# Binder substitutions against N-acetylglutamate synthase

The target was N-acetylglutamate synthase from Micromonosporaceae.

Target sequence (possibly a single domain): MPDISYHGRVFVPVVVAPAVQSTEETPRGRFSQQGDLVRGEYSGGWLRGGSMVGVCDRDGTVEGVYCLAFGNGDMVAGRCRYEPTVLADGRLRIAEHWERFDGSAGVSYIEEVTDDAGATAPSRRGEEH

Starting minibinder: VYRRIDDEDRRILEEIVGPEPFEVREFDGEEDILMLVVKMRDDDGRLVVVGNIYFYRSALRDPASREEIRREVRESLREWRRWRRRR

Modelled complex:
């Protein structure tokens, strides 16, 4: 039985930013899980859409396949492996190892968000006394 | 809208990536977010993509962010070598 469930989690791409940076729209991946079957749906930002399906092992590693349609009309598909890290607050950060069917391969990172985008981020600046 | 990186941005990225070839790409509708596409030559001399690192343009002027990009580049290269060996 895996300690990690992807069910109900939402991820965004990891984007390197300085401490003060206004947010911009990025894709969001919304995941569901039934048993060891993991499904993800992607939309927003630079993506028109996308999906993944994979099988999760006991460590939370997912082996799967994905497809993406980009806003510029490009489409890609391939195999993927998700390797999760549990952050101190319980959110997941995922190393996405992807290999497109054309043979190209790489690593990208996505990280879980816990709330609707933009709804909570700017209000915390007033926390100083 | 297509925008080119300036000469200083390119110099910073060249320092971060080192000898490995790279491209920088923009996204439709995303003026401030760029993608660093890191490449390597395979055994046949063909360039292959090994990682995509997303970053805000402003990150190139922030030393801590530059170090984070450098770390992400190293990790992508390491993970690609590990993944390739399993093929």
């Amino acid at each position: 039985m895996p300690d990690i469930s992807y069910h109900g989690r939402v991820f965004v791409p990891v984007v390197v930013a300085p401490a003060v940076q206004s947010t911009e729209e990025t894709p969001r991946g919304r995941f569901s899980q039934q048993g060891d079957l993991v499904r993800g749906e992607y939309s927003g930002g630079w993506l028109r859409g996308g999906s993944m399906v994979g099988v999760c092992d006991r460590d939370g590693t997912v082996e799967g396949v994905y497809c993406l349609a980009f806003g510029n009309g490009d489409m890609v598909a391939g195999r993927c492996r998700y390797e999760p890290t549990v952050l101190a607050d319980g959110r997941l950060r995922i190393a996405e190892h992807w290999e497109r069917f054309d043979g190209s391969a790489g690593v990208s990172y996505i990280e879980e968000v816990t709330d609707d985008a933009g709804a909570t981020a700017p209000s915390r600046r007033g926390e100083e006394h | 809208v297509y925008r080119r990186i300036d000469d200083e941005d390119r110099r910073i990225l060249e320092e971060i990536v080192g000898p490995e070839p790279f491209e920088v790409r923009e996204f439709d509708g995303e003026e401030d977010i760029l993608m660093l596409v890191v490449k390597m030559r395979d055994d046949d001399g063909r360039l292959v993509v090994v990682g995509n690192i997303y970053f805000y343009r402003s990150a190139l002027r922030d030393p801590a962010s530059r170090e984070e990009i450098r770390r992400e580049v190293r990790e992508s290269l390491r993970e690609w070598r590990r993944w390739r060996r399993r093929r």

All structures and binding effects described here were predicted by computer, not measured in a laboratory.

## 1. Positions 40 and 72

The first candidate changed binder M to A at position 40, which had no steady target contact, and E to L at helix position 72, which had formed a salt bridge with target R93. Predicted affinity was higher, and this design replaced the start as the reference. A40 made no steady contact, while L72 packed on target Y109, an aromatic surface that plausibly suited leucine.

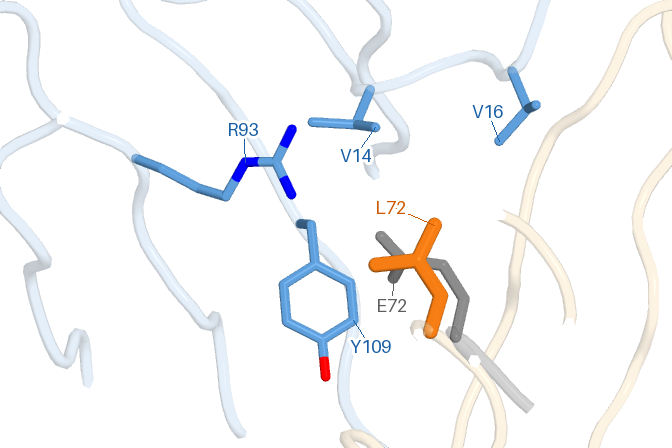
E to L at position 72 near target R93 and Y109, with the old side chain gray, the new one orange and target residues blue. Here and below, any dashes link polar atoms that lie close in one sampled model; the text counts only contacts that most of the models share.

## 2. Positions 56 and 75

The substitutions were Y to Q at strand position 56, which had contacted target V15, V16, A17 and Q21, and E to Y at helix position 75, beside target Y109. Predicted binding was essentially unchanged, so the reference stayed. Q56 lost the V15 packing but hydrogen-bonded to Q21, and Y75 added a hydrogen bond to target T85, perhaps an even trade.

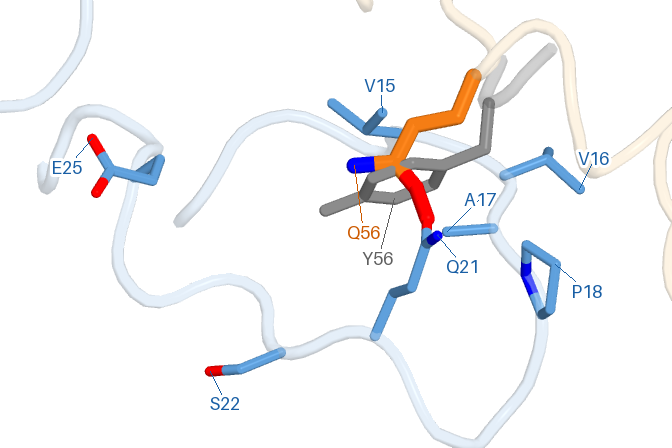
Y to Q at position 56, with target V15, V16, A17 and Q21.

## 3. Positions 59 and 76

Binder A59 had rested on target V16, and S76 had hydrogen-bonded to target Y109. Changing A to Y at position 59 and S to N at position 76 gave a large predicted loss, and both were discarded. The complex could not be modelled reliably; crowding by the tyrosine was one possible cause.

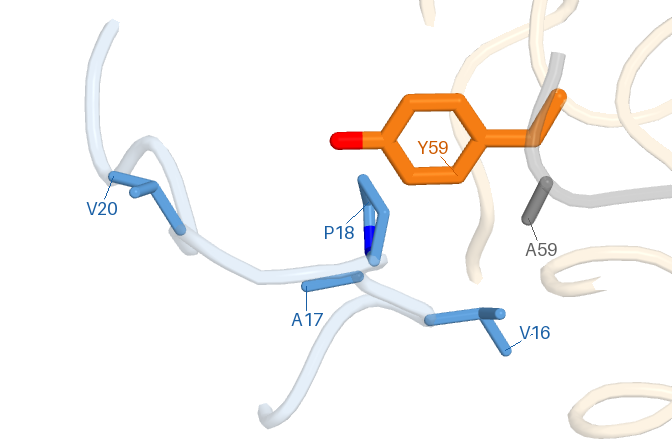
A to Y at position 59, with target V16, A17 and P18.

## 4. Positions 50 and 52

Both substitutions lay in one strand: V to S at position 50, which had grazed target A105 to V107, and N to E at position 52, whose backbone had paired with target V107. The candidate was predicted to improve binding and became the reference. S50 remained marginal, but E52 packed on target W98 and formed a salt bridge with target R100, the likelier source of the gain.

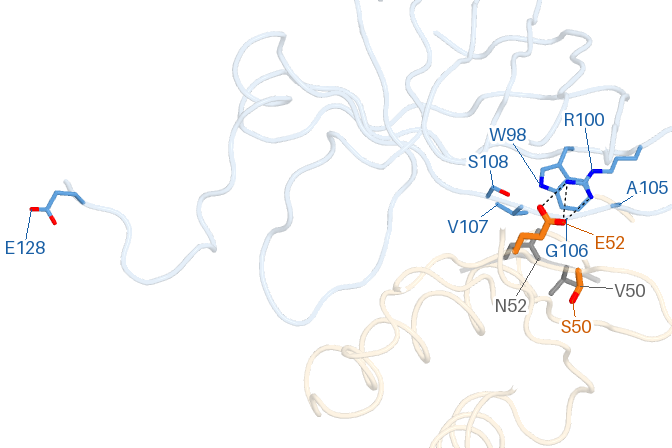
V to S at position 50 and N to E at position 52, with target W98, R100 and V107.

## 5. Positions 27 and 69

Next came F to V at loop position 27, against target W46, and I to L at helix position 69, against target V16. A predicted gain made this the reference. Both residues kept their partners, while binder D28 reached target N72 and binder S50 formed a backbone hydrogen bond with target V107, suggesting a subtly better fit.

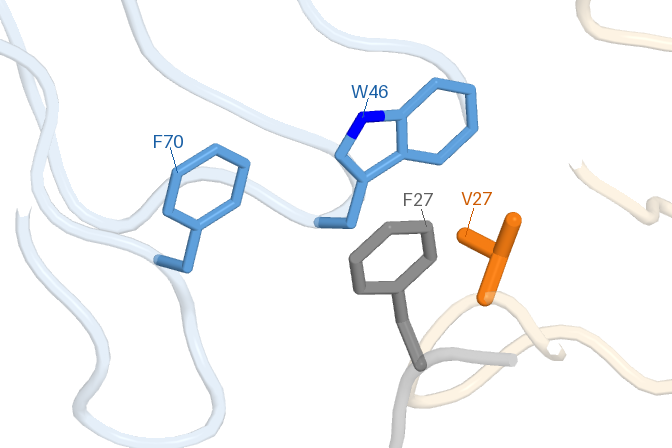
F to V at position 27, with target W46 and F70.

## 6. Positions 49 and 79

This candidate combined V to L at strand position 49, on target W98, with E to K at helix position 79, which had contacted target H97 and V107. It ranked level with the reference and was not kept. L49 still touched W98. K79 formed a salt bridge with target E83, possibly offset by losing the H97 hydrogen bond and V107 packing.

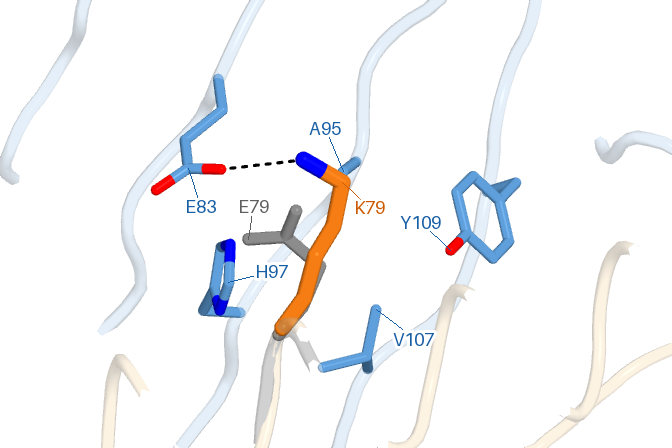
E to K at position 79, with target E83, A95 and H97.

## 7. Positions 30 and 79

Here the substitutions were E to R at loop position 30, which had packed on target W46, and E to L at position 79, beside target H97 and V107. The candidate ranked higher and became the reference. R30 kept W46 and hydrogen-bonded to the target E25 backbone. L79 made only faint contact, but binder I53, L72 and E75 gained interactions with target Y109. Removing negative charge near the target's acidic residues may have helped.

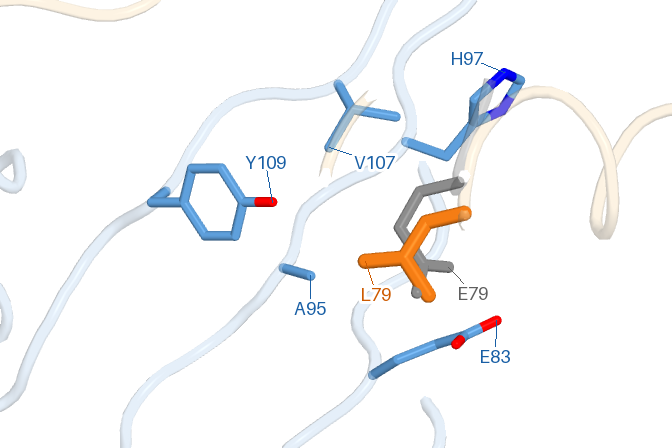
E to L at position 79, with target E83, A95 and Y109.

## 8. Positions 50 and 54

In the strand, binder S50 had paired with target V107, while Y54 had contacted target P13, V15, V16 and W46. Substituting S to D at position 50 and Y to H at position 54 lowered predicted affinity, so the reference stood. D50 gained contacts with target W98 and A105, but H54 lost the P13 packing and W46 hydrogen bond, probably through its shorter reach.

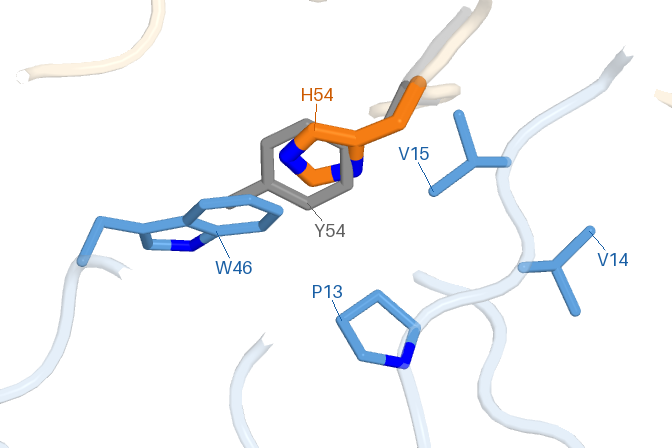
Y to H at position 54, with target P13, V15 and W46.

## 9. Positions 52 and 76

The candidate carried E to D at position 52, which had engaged target W98, R100, V107 and S108, and S to G at position 76, against target V107 and Y109. It ranked far lower and was dropped. D52 retained only the R100 salt bridge, and G76 scarcely met the target. Aspartate was probably too short, and glycine may also have weakened the helix.

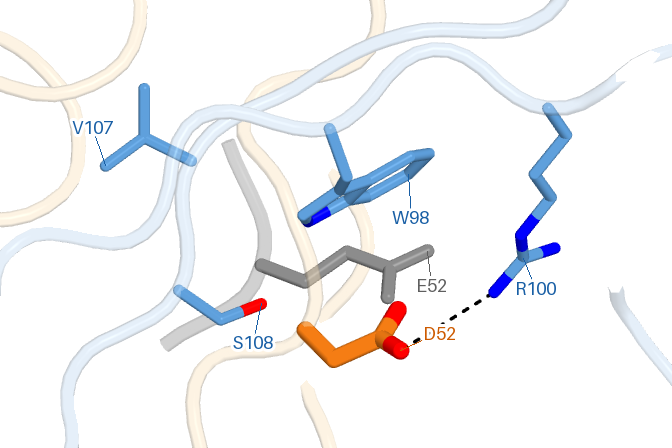
E to D at position 52, with target W98, R100, V107 and S108.

## 10. Positions 52 and 75

E to D at position 52 was next paired with E to A at position 75, which had packed on and hydrogen-bonded to target Y109. A large predicted loss left the reference in place. D52 kept its W98, R100 and S108 contacts but again lost backbone pairing with target V107, while A75 only brushed Y109. The repetition implicated aspartate, although it was never tested alone.

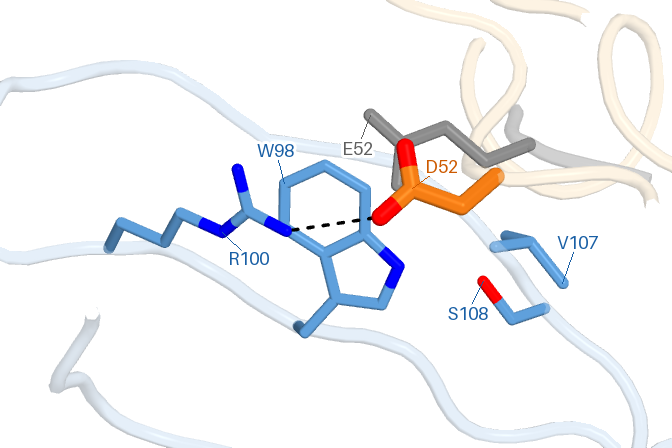
E to D at position 52, with target W98, R100, V107 and S108.

## 11. Positions 27 and 58

The substitutions were V to F at position 27, on target W46, and S to H at helix position 58, on target P18. They were predicted to impair binding and were rejected. H58 largely left P18. F27 still touched W46, but binder R30, I33 and Y54 lost interactions with it, suggesting that the ring disturbed its neighbours.

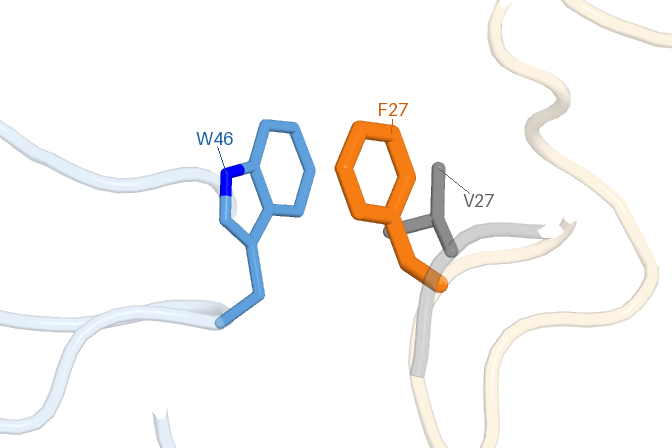
V to F at position 27, with target W46.

## 12. Positions 33 and 58

I to F at strand position 33, against target V15 and W46, accompanied S to E at position 58, on target P18. Predicted affinity was much lower, and neither was kept. Both residues retained their partners, but the binder loop shifted its contacts, with R30 leaving W46. The contacts did not explain so large a loss.

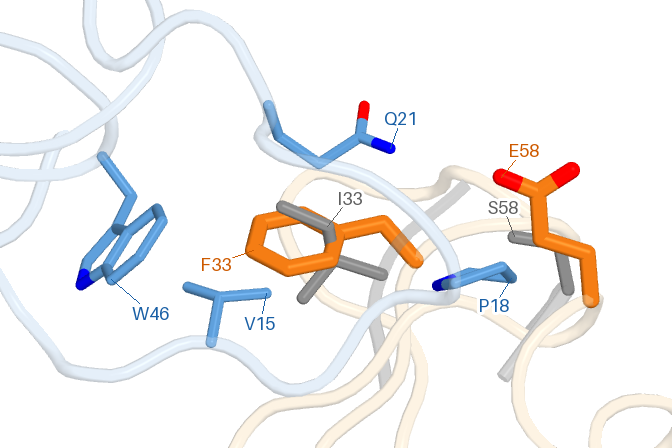
I to F at position 33 and S to E at position 58, with target V15, P18 and W46.

## 13. Positions 58 and 59

Binder S58 and A59 had lain against target P18 and V16, respectively. With S to M at position 58 and A to V at position 59, the candidate ranked lower and was set aside. Both contacts persisted and V59 also reached target A17, but binder S65 lost its hydrogen bond to A17. The added bulk may have displaced this target loop.

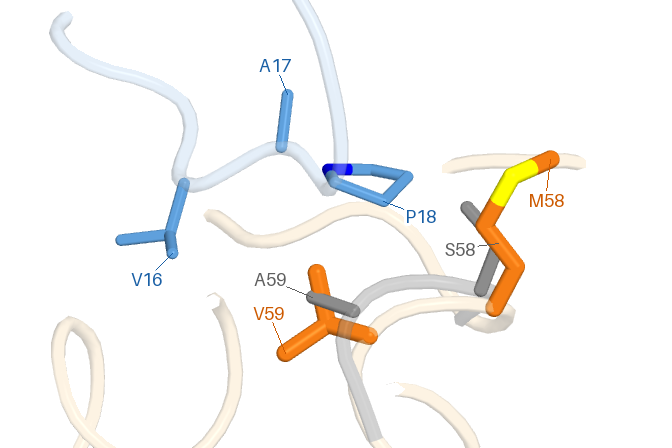
S to M at position 58 and A to V at position 59, with target V16, A17 and P18.

## 14. Positions 33 and 59

This candidate paired I to L at position 33, against target V15 and W46, with A to M at position 59, against target V16. It was predicted to impair binding severely and was discarded. No reliable binding arrangement emerged, echoing the earlier tyrosine at position 59, though L33 may have contributed.

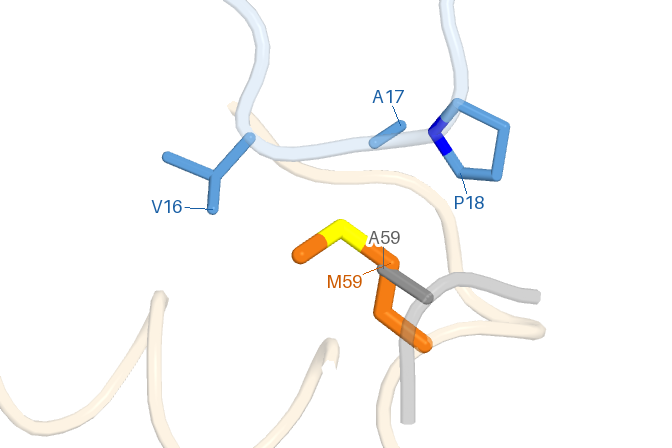
A to M at position 59, with target V16, A17 and P18.

## 15. Positions 62 and 75

The substitutions were D to N at loop position 62, on target P18, and E to D at position 75, on target Y109. Predicted affinity hardly moved, and the reference remained. N62 kept P18, while D75 largely withdrew from Y109, suggesting that this interaction was dispensable.

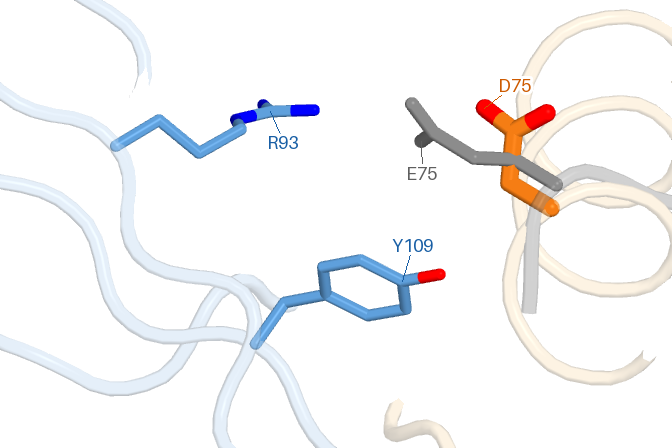
E to D at position 75, with target R93 and Y109.

## 16. Positions 59 and 79

A to S at position 59, on target V16, was combined with L to E at position 79, which had lightly touched target E83, A95 and Y109. The result was a predicted loss, so neither was adopted. S59 hydrogen-bonded to the V16 backbone and E79 packed on target A95, H97 and V107, yet binder I53 and L72 lost interactions with Y109. Restoring a negative charge near E83 may have been unfavorable.

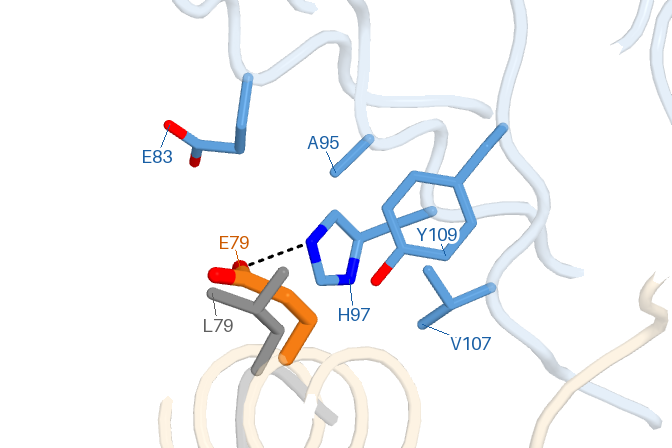
L to E at position 79, with target E83, A95, H97 and V107.

## 17. Positions 75 and 82

E to D at position 75, on target Y109, was joined by R to Y at helix position 82, which had formed a salt bridge with target E83. There was no clear predicted change, and the reference was retained. D75 hydrogen-bonded to Y109, while Y82 had no steady contact, so the salt bridge appeared inessential.

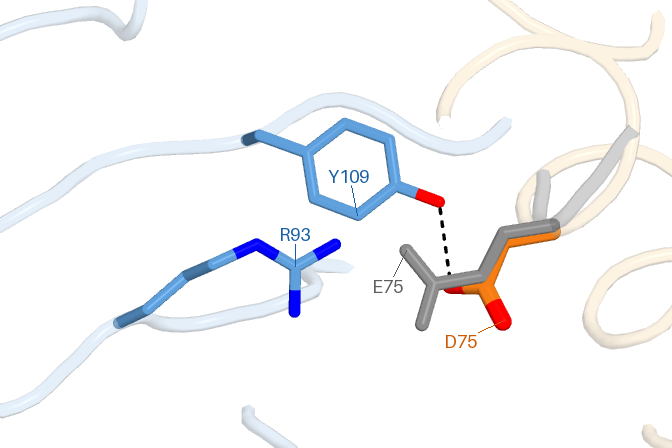
E to D at position 75, with target R93 and Y109.

## What the predictions favored

The best design was candidate 7, which also carried the substitutions from candidates 1, 4 and 5. Its interface was confidently modelled, and its predicted affinity was far higher than at the start.

Final sequence: VYRRIDDEDRRILEEIVGPEPFEVREVDGREDILMLVVKARDDDGRLVVSGEIYFYRSALRDPASREELRRLVRESLRLWRRWRRRR

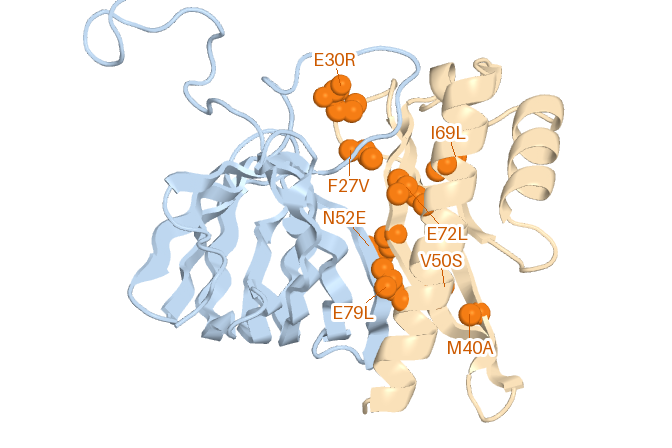
The final complex, with the target pale blue, the binder pale orange and side chains differing from the start as orange spheres.

Because substitutions came in pairs, individual preferences remained inferences. The predictions favored a binder strand pairing with target V107 through positions 50 and 52, and with target V16 through positions 54 and 56. Position 52 suited glutamate, long enough to span target W98 and R100, and position 54 suited tyrosine against target P13, V15 and W46. Binder V27, R30 and I33 completed the packing around W46. In the helices, the predictions favored small residues at 58 and 59, leucine at 69 and 72 against target V16 and Y109, and leucine over glutamate at 79. Positions 62, 75 and 82 appeared tolerant.

The predictions argued against aspartate at 52, histidine at 54, phenylalanine at 27, replacing I33 or S76, and above all bulky side chains at 59.